Designing a minibinder against a DUF7683 domain-containing protein

The site on this target, a DUF7683 domain-containing protein, mixes acidic side chains with nonpolar and aromatic ones across several strands and loops. A binder has to cover the greasy patches without leaving the neighbouring charges and backbone groups cut off from water and short of partners. All structures and binding outcomes here are computational predictions, and none comes from an experiment.

The target sequence, which may be one domain of the protein: MKYIIEVFEKESELVVFEVNLPEGSDSQLAQIMGWSVPQRGDEGYDLTTSQAAAIEALAGKQFYDSNHVFQLTCNVD

The starting binder, 75 residues long: MKIIKEVEIKNFKVVLVQIILKDYDGEPYKSYKIHVFLDGEKVGIRPDGYVSDLDFDETLEEFERIKNKVEKLAQ

Here is the predicted structure of the unmutated complex.
Amino acid sequence: MKYIIEVFEKESELVVFEVNLPEGSDSQLAQIMGWSVPQRGDEGYDLTTSQAAAIEALAGKQFYDSNHVFQLTCNVD
Amino acid sequence: MKIIKEVEIKNFKVVLVQIILKDYDGEPYKSYKIHVFLDGEKVGIRPDGYVSDLDFDETLEEFERIKNKVEKLAQ
């Protein structure tokens, strides 16, 4: 499963940036997102501020910005 | 992966694709994604009402919404 954070500009709604999460992030993301079931590979989730902060730690990269919208997408390998 | 619909709008391209996934019982089912490209690079547009598990008719409605938004952005 590939997990990608899409960063959208609020005005245009275009994706302006993507963050690829490390392989094997499944269990850490399940904890952060509160998932009780495996992801299928077509899901997408808006991130809260606290979820985005936890995912920054997982990714090892700061990307959070209050002027953007963040979605986590699940994609089949 | 199967391309279901594809439109080009100036330097944008909007593509609806079908993918085959498995449910928790291992049974195959069809799922759909919409991709947007600008000058050949994937850009994406935020889905309205954000979802997984759209049926085909809901996906066609979302495709039209995204296509209309791209048409406005390309103007």
């Amino acid at each position: 499963m590939k997990y990608i954070i899409e960063v959208f500009e609020k005005e245009s709604e275009l994706v302006v940036f993507e963050v690829n999460l490390p392989e094997g992030s499944d269990s850490q993301l399940a904890q952060i997102m509160g998932w009780s079931v495996p992801q299928r590979g077509d899901e997408g989730y808006d991130l809260t501020t606290s979820q985005a902060a936890a995912i920054e730690a997982l990714a090892g990269k700061q990307f959070y910005d209050s002027n953007h919208v963040f979605q986590l997408t699940c994609n089949v390998d | 992966m199967k391309i279901i619909k594809e439109v080009e709008i100036k330097n944008f391209k909007v593509v609806l694709v079908q993918i085959i996934l498995k449910d928790y019982d291992g049974e195959p089912y069809k799922s759909y994604k919409i991709h947007v490209f600008l000058d050949g690079e994937k850009v994406g547009i935020r889905p309205d009402g954000y979802v997984s598990d759209l049926d085909f008719d809901e996906t066609l409605e979302e495709f039209e919404r995204i296509k209309n938004k791209v048409e406005k952005l390309a103007q």

Mutations are always in the binder. Each mutant is made from the running best and compared with it, beginning with the starting design.

What does K69R do to a helix lysine that lies against target E13 and forms a salt bridge with it? The mutant scores below the running best and is set aside. It has no reliably predicted binding position, so its contacts are unknown. Since the charge is preserved, the shape or reach of the side chain may matter.

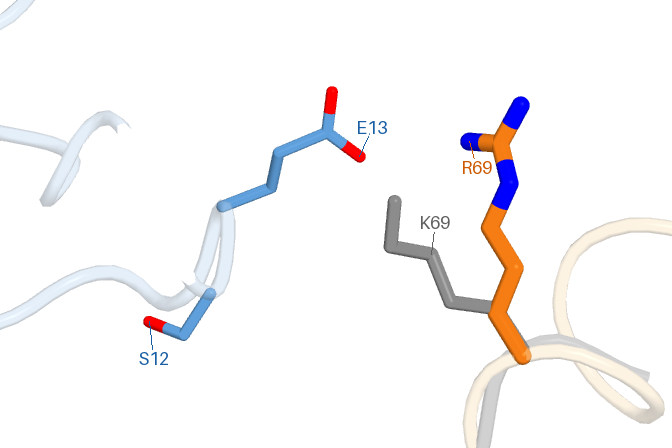
K69R, overlaid on the earlier pose, with the old side chain in gray, the new one in orange and target S12 and E13 in blue. Only one of the repeated predictions is pictured each time, with dashes for its possible hydrogen bonds; the text goes by what most predictions agree on, which may be fewer bonds.

How does I45M fare, where the binder's loop isoleucine rests against target L14? Predicted binding is reduced, and the mutant cannot be placed on the target with confidence. Methionine is also nonpolar, but its flexible chain may offer L14 a less definite surface.

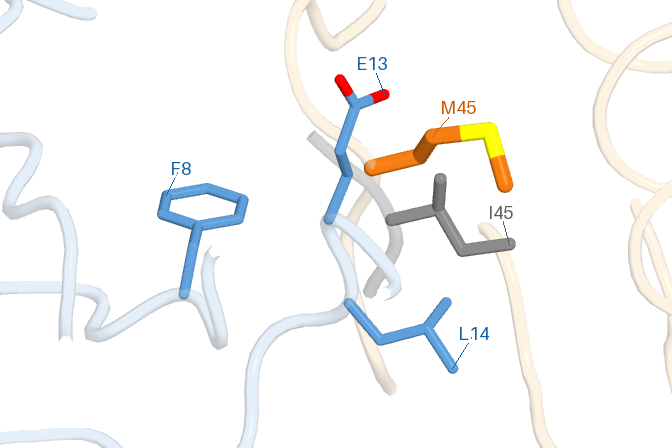
I45M beside target F8, E13 and L14.

What follows from Y24K, which replaces a loop tyrosine lying against target V37 and P38? Predicted binding is about unchanged, and the tyrosine stays. The lysine finds no steady partner, while a close approach of like charges, binder D53 and target D42, disappears. Either the ring contributes little or the two effects offset each other.

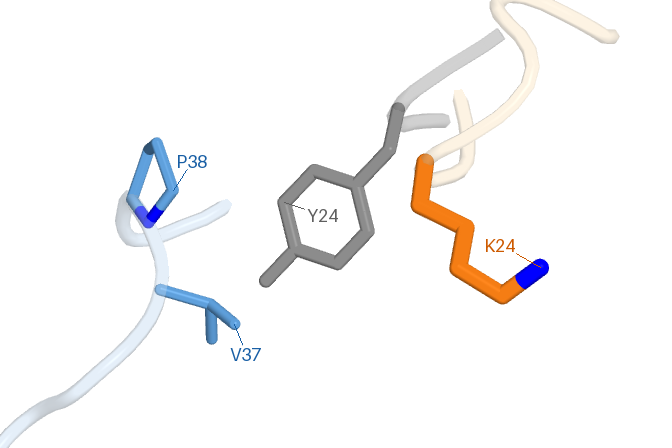
Y24K with target V37 and P38.

What happens with L21R, at a strand leucine that touches target D42 and V76? This mutation is predicted to weaken binding, and the binder's placement becomes uncertain. An arginine might seem suited to the nearby aspartate, but the spot probably favors a compact nonpolar group beside V76.

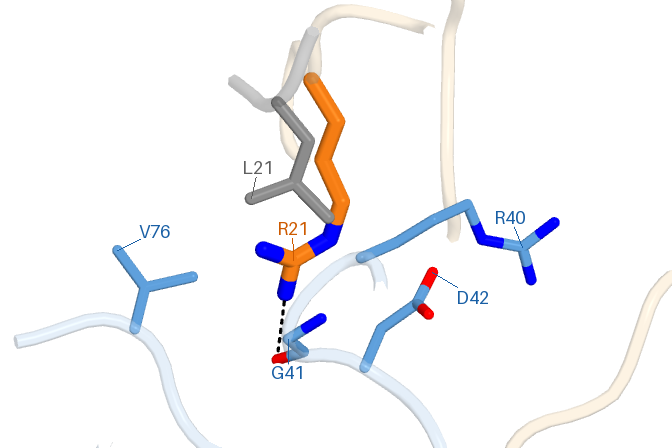
L21R among target R40, G41, D42 and V76.

Binder R46, in a loop, lies against target F8 and V69 and makes a backbone hydrogen bond with target E13. What is the effect of R46W? It scores below the running best, with no dependable model of the complex. Arginine's slender chain can meet nonpolar groups while its charged tip stays exposed, an arrangement that a broad, rigid indole may be unable to copy.

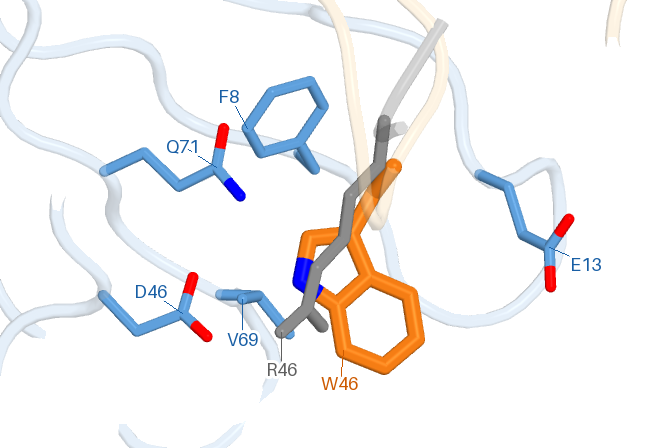
R46W with target F8, E13, D46, V69 and Q71.

What if R46T replaces the same arginine while Y50W replaces a loop tyrosine that contacts target G44 and Y45 and hydrogen-bonds to the G44 backbone? Predicted binding is reduced, and no clear bound arrangement emerges. Threonine may be too short to reach target F8 and V69, or tryptophan too large for its place, but the pair cannot tell us which.

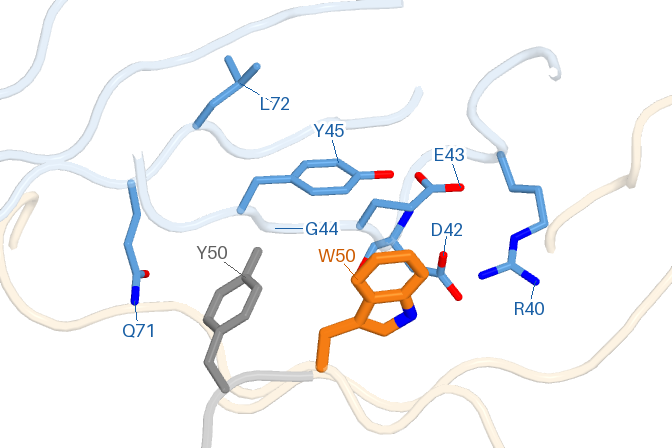
Y50W, overlaid on the earlier pose, near target E43, G44, Y45 and Q71.

How do L21Y and Y50F act together, changing the leucine beside target D42 and V76 and the tyrosine over target G44 and Y45? The pair is predicted to weaken binding and leaves the docking unresolved. Added bulk at binder position 21 and the missing hydroxyl at 50 are both possible causes.

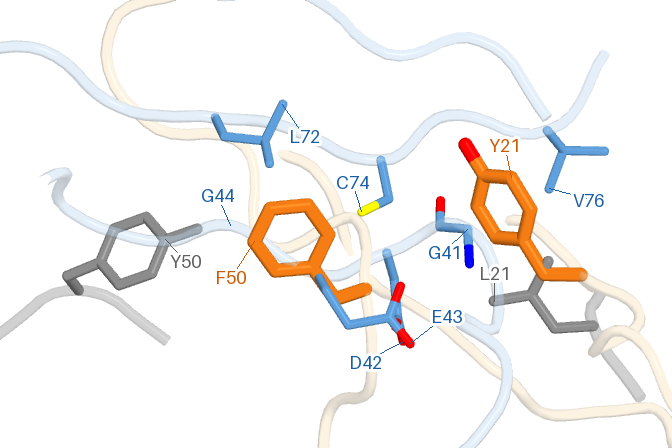
L21Y and Y50F, overlaid on the earlier pose, near target D42, E43, G44 and V76.

What comes of L21D with K69H, altering that same leucine and the lysine paired with target E13? This mutant scores below the running best, and its contacts cannot be read reliably. Aspartate would put a negative charge near target D42, and a mostly neutral histidine would be a poorer partner for E13. Either could account for the result.

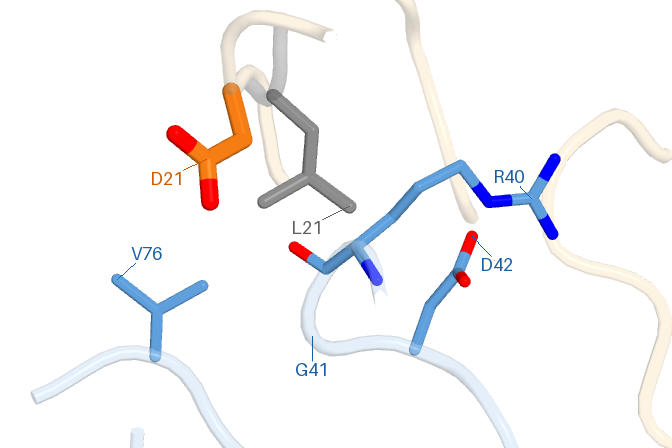
L21D, overlaid on the earlier pose, with target R40, G41, D42 and V76.

What does Y50V do alone, exchanging the ring over target G44 and Y45 for a small branched group? Predicted binding is reduced, with no trustworthy placement of the binder. Valine probably cannot span the surface that the ring covers.

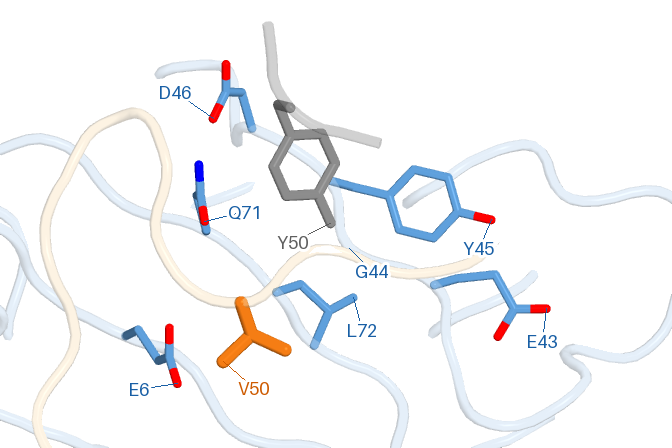
Y50V, overlaid on the earlier pose, near target G44, Y45, D46 and Q71.

Binder K33, on a strand, hydrogen-bonds to target N75 and to the backbone of target G41. How does K33Y compare? It scores below the running best, which is still the starting design, and its binding geometry is uncertain. Lysine's flexible chain ends in a group that can donate several hydrogen bonds, and a stiff phenol may not reach the same partners.

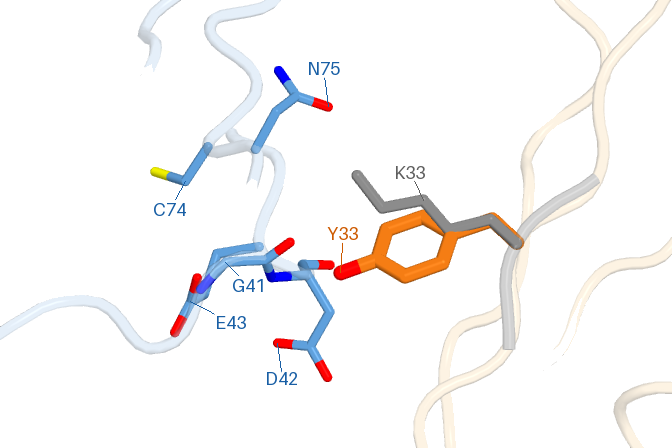
K33Y, overlaid on the earlier pose, near target G41, D42 and N75.

What is the effect of P47V, at a loop proline that only grazes target Q71? Predicted binding is improved, and this mutant becomes the running best. Valine also just brushes Q71, so direct contact does not explain the gain. Removing proline frees a backbone NH and may let the loop settle differently. Binder D53 also no longer sits close to target D42, although the same relief brings no gain with Y24K.

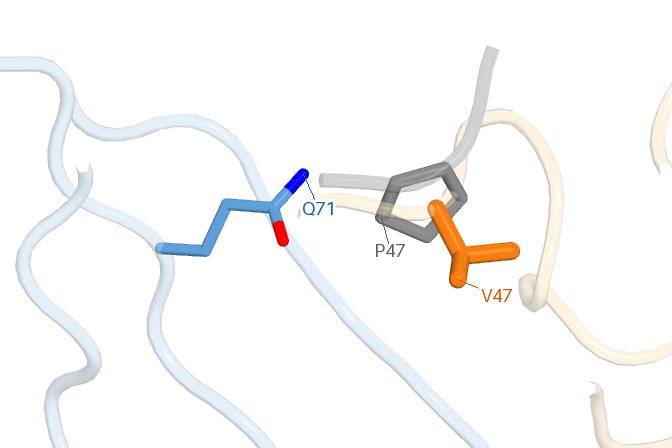
P47V next to target Q71.

With V47 in place, binder S52 hydrogen-bonds from its loop to target R40. What does S52T do? It is predicted to weaken binding, so serine stays. Threonine lies against target D42 and E43 without that hydrogen bond. Elsewhere, binder K33 gains a bond to target N75 and binder L73 loses touch with target S12, among other shifts. The extra methyl group may nudge the loop into a less favorable fit.

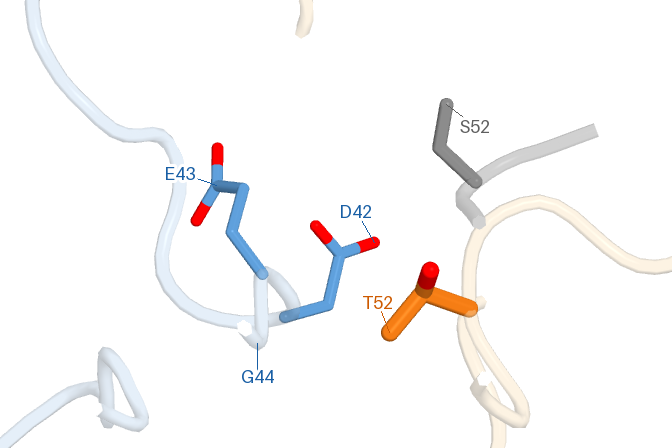
S52T with target D42, E43 and G44, the earlier binder overlaid on the new pose.

How does I45F fare, with the isoleucine now touching target E13 and L14? The mutant scores above the running best, and F45 is carried forward with V47. Phenylalanine meets the same target residues. Its flat, rigid face probably covers L14 and the nonpolar part of E13 more fully, which would also fit the poorer result with flexible methionine.

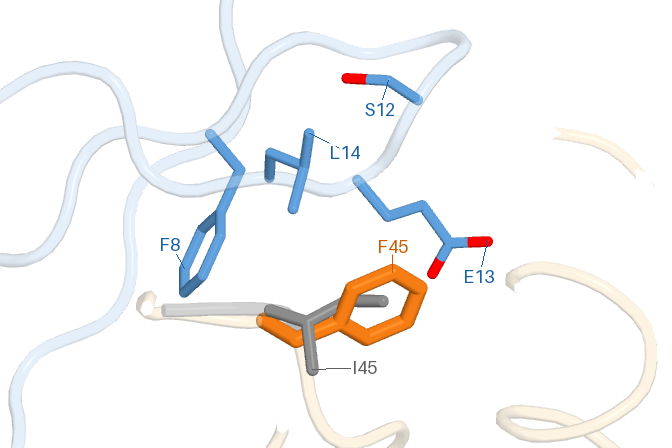
I45F beside target F8, S12, E13 and L14.

What happens when Q18E and V43T change two strand residues, a glutamine with no steady target contact and a valine that skims target L14? Predicted binding is reduced, and neither is kept. The glutamate has no steady partner, the threonine only brushes target L14 and V15, and binder Y50 loses contact with target Y45. Extra negative charge facing an acidic target, or a polar group beside L14, might be responsible.

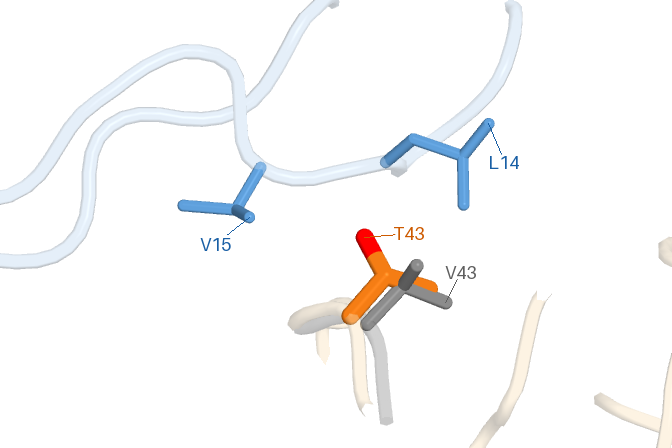
V43T with target L14 and V15.

What about Y50F with S52T, where the tyrosine now rests on target Y45 and the serine on target D42? The mutant scores about level with the running best and is not adopted. Phenylalanine contacts target E43 and G44, and threonine contacts target R40. Because S52T alone reduces predicted binding, Y50F may be compensating, though that earlier comparison lacks F45.

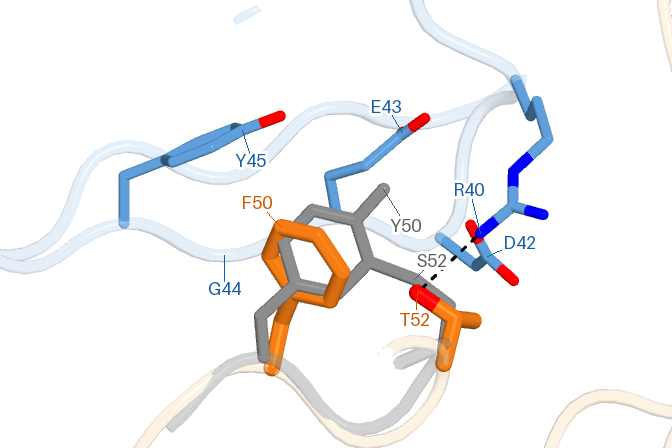
Y50F and S52T with target R40, D42, E43, G44 and Y45.

How does G49K combine with Y50F, replacing a loop glycine that skims target G44 and the tyrosine against target Y45? Together they are predicted to strengthen binding, and both join the running best. The lysine has no steady contact, while the phenylalanine spreads across target G44, Y45, D46 and Q71. Among other shifts, binder K33 gains a hydrogen bond to target N75, though binder D48 comes near the like charge of target E13. The ring may seat better without its hydroxyl, and lysine may reshape the loop or complement the target's acidity, but neither mutation can take the credit alone.

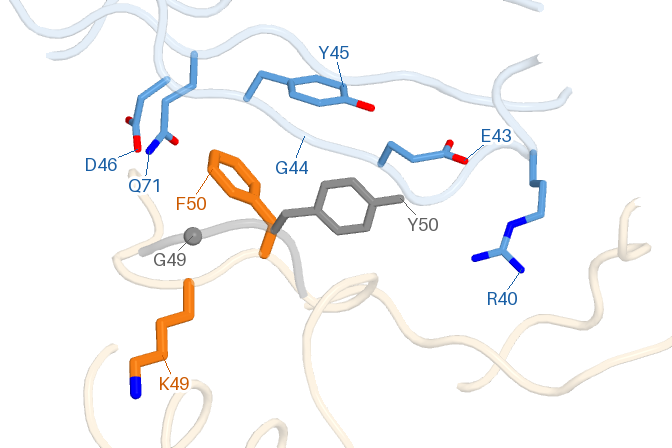
G49K and Y50F near target G44, Y45, D46 and Q71.

What do K22N and V43G do, at strand positions in only light contact with the target, the lysine with R40 and the valine with L14 and V15? This mutant scores far below the running best and docks differently. The asparagine makes backbone hydrogen bonds with target G44 and D46 and lies against target Y45, while the glycine has no steady contact. Glycine often destabilizes strands and may do so here, although its effect is not isolated. New hydrogen bonds evidently need not mean a better interface.

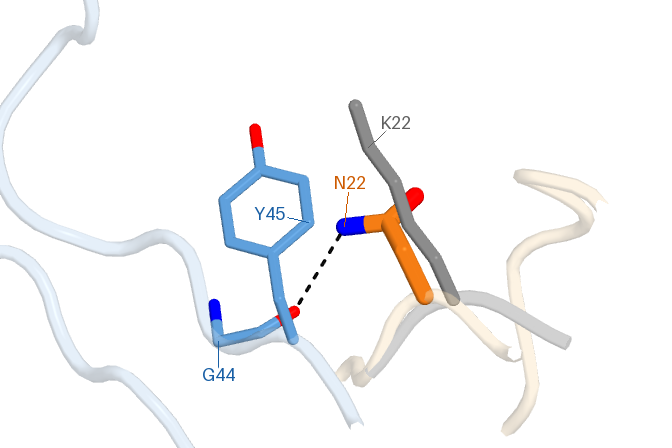
K22N with target G44 and Y45, the earlier binder overlaid on the new pose.

What results from V51R with S52T, where the loop valine grazes target D42 and the serine touches target D42 and E43? Predicted binding is reduced. The arginine makes only glancing contact with target D42 and G44 and forms no salt bridge. The threonine touches target R40 and D42 and hydrogen-bonds to R40, but binder L21 loses contact with target G41, and binder Y24 loses its contact with target V37 and its bond to the P38 backbone. A local gain may thus come at the neighbours' expense.

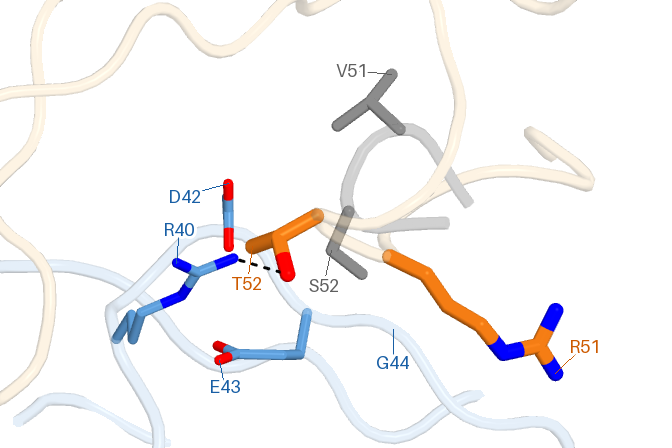
V51R and S52T with target R40, D42, E43 and G44.

Binder V47 now hydrogen-bonds through its backbone to target Q71, and binder F50 covers target G44, Y45, D46 and Q71. What is the effect of V47A with F50I? Predicted binding is greatly reduced. Alanine keeps the backbone bond, but isoleucine scarcely reaches G44 and Y45, and binder L21, Y24 and K33 also lose interactions. Loss of the ring is the likelier cause, in line with Y50V, though alanine may contribute.

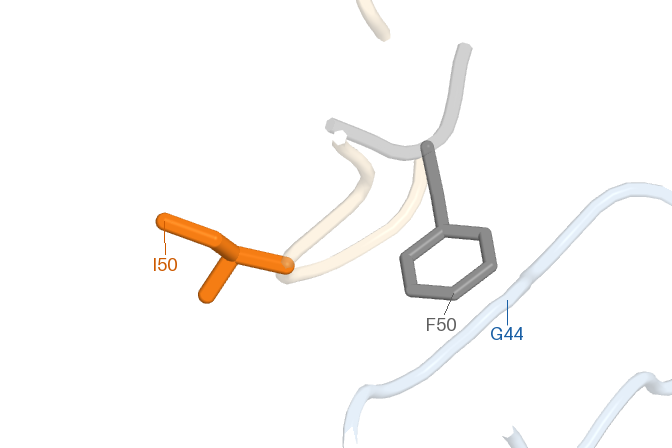
F50I with target G44, the earlier binder overlaid on the new pose.

The overall best design carries I45F, P47V, G49K and Y50F. It scores far above the starting design, and its interface is predicted with confidence.

Its sequence: MKIIKEVEIKNFKVVLVQIILKDYDGEPYKSYKIHVFLDGEKVGFRVDKFVSDLDFDETLEEFERIKNKVEKLAQ

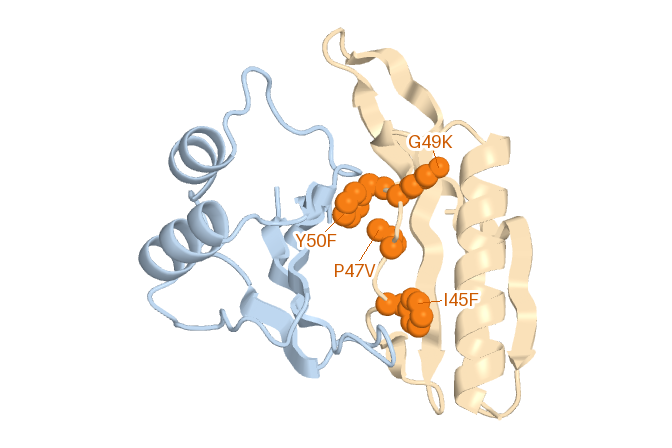
The whole final complex, with the target in pale blue, the binder in pale orange and the side chains that differ from the start as orange spheres.

Against this target, the predictions favor an interface built around the binder loop from G44 to S52. The backbones of binder G44 and R46 pair with those of target V15 and E13, and valine in place of proline at 47 accompanies a backbone bond to target Q71. Phenylalanine is favored at 45, over target E13 and L14, and a six-membered aromatic ring at 50, over target G44, Y45, D46 and Q71, with the best result from F50 alongside K49. Arginine suits position 46, where it both touches target F8 and V69 and forms a salt bridge with E13.

Around that loop, the predictions favor leucine at binder position 21 beside target V76, lysine at 33 for target N75, a small serine at 52 and lysine at 69 for target E13. Binder Y29 and S31 hydrogen-bond to target D42, and binder D23 and R65 pair with target R40 and E13, though no mutant tests these. Binder position 24 tolerates lysine. The changes to avoid are small branched residues at 50, methionine at 45, tryptophan at 46, tyrosine at 33, arginine at 69 and charge or bulk at 21. Threonine or glycine at 43 also looks unfavorable, on the evidence of paired mutations only. Although the site is acidic, the predictions favor well-fitted rings and backbone hydrogen bonds over simply placing arginine near a carboxylate.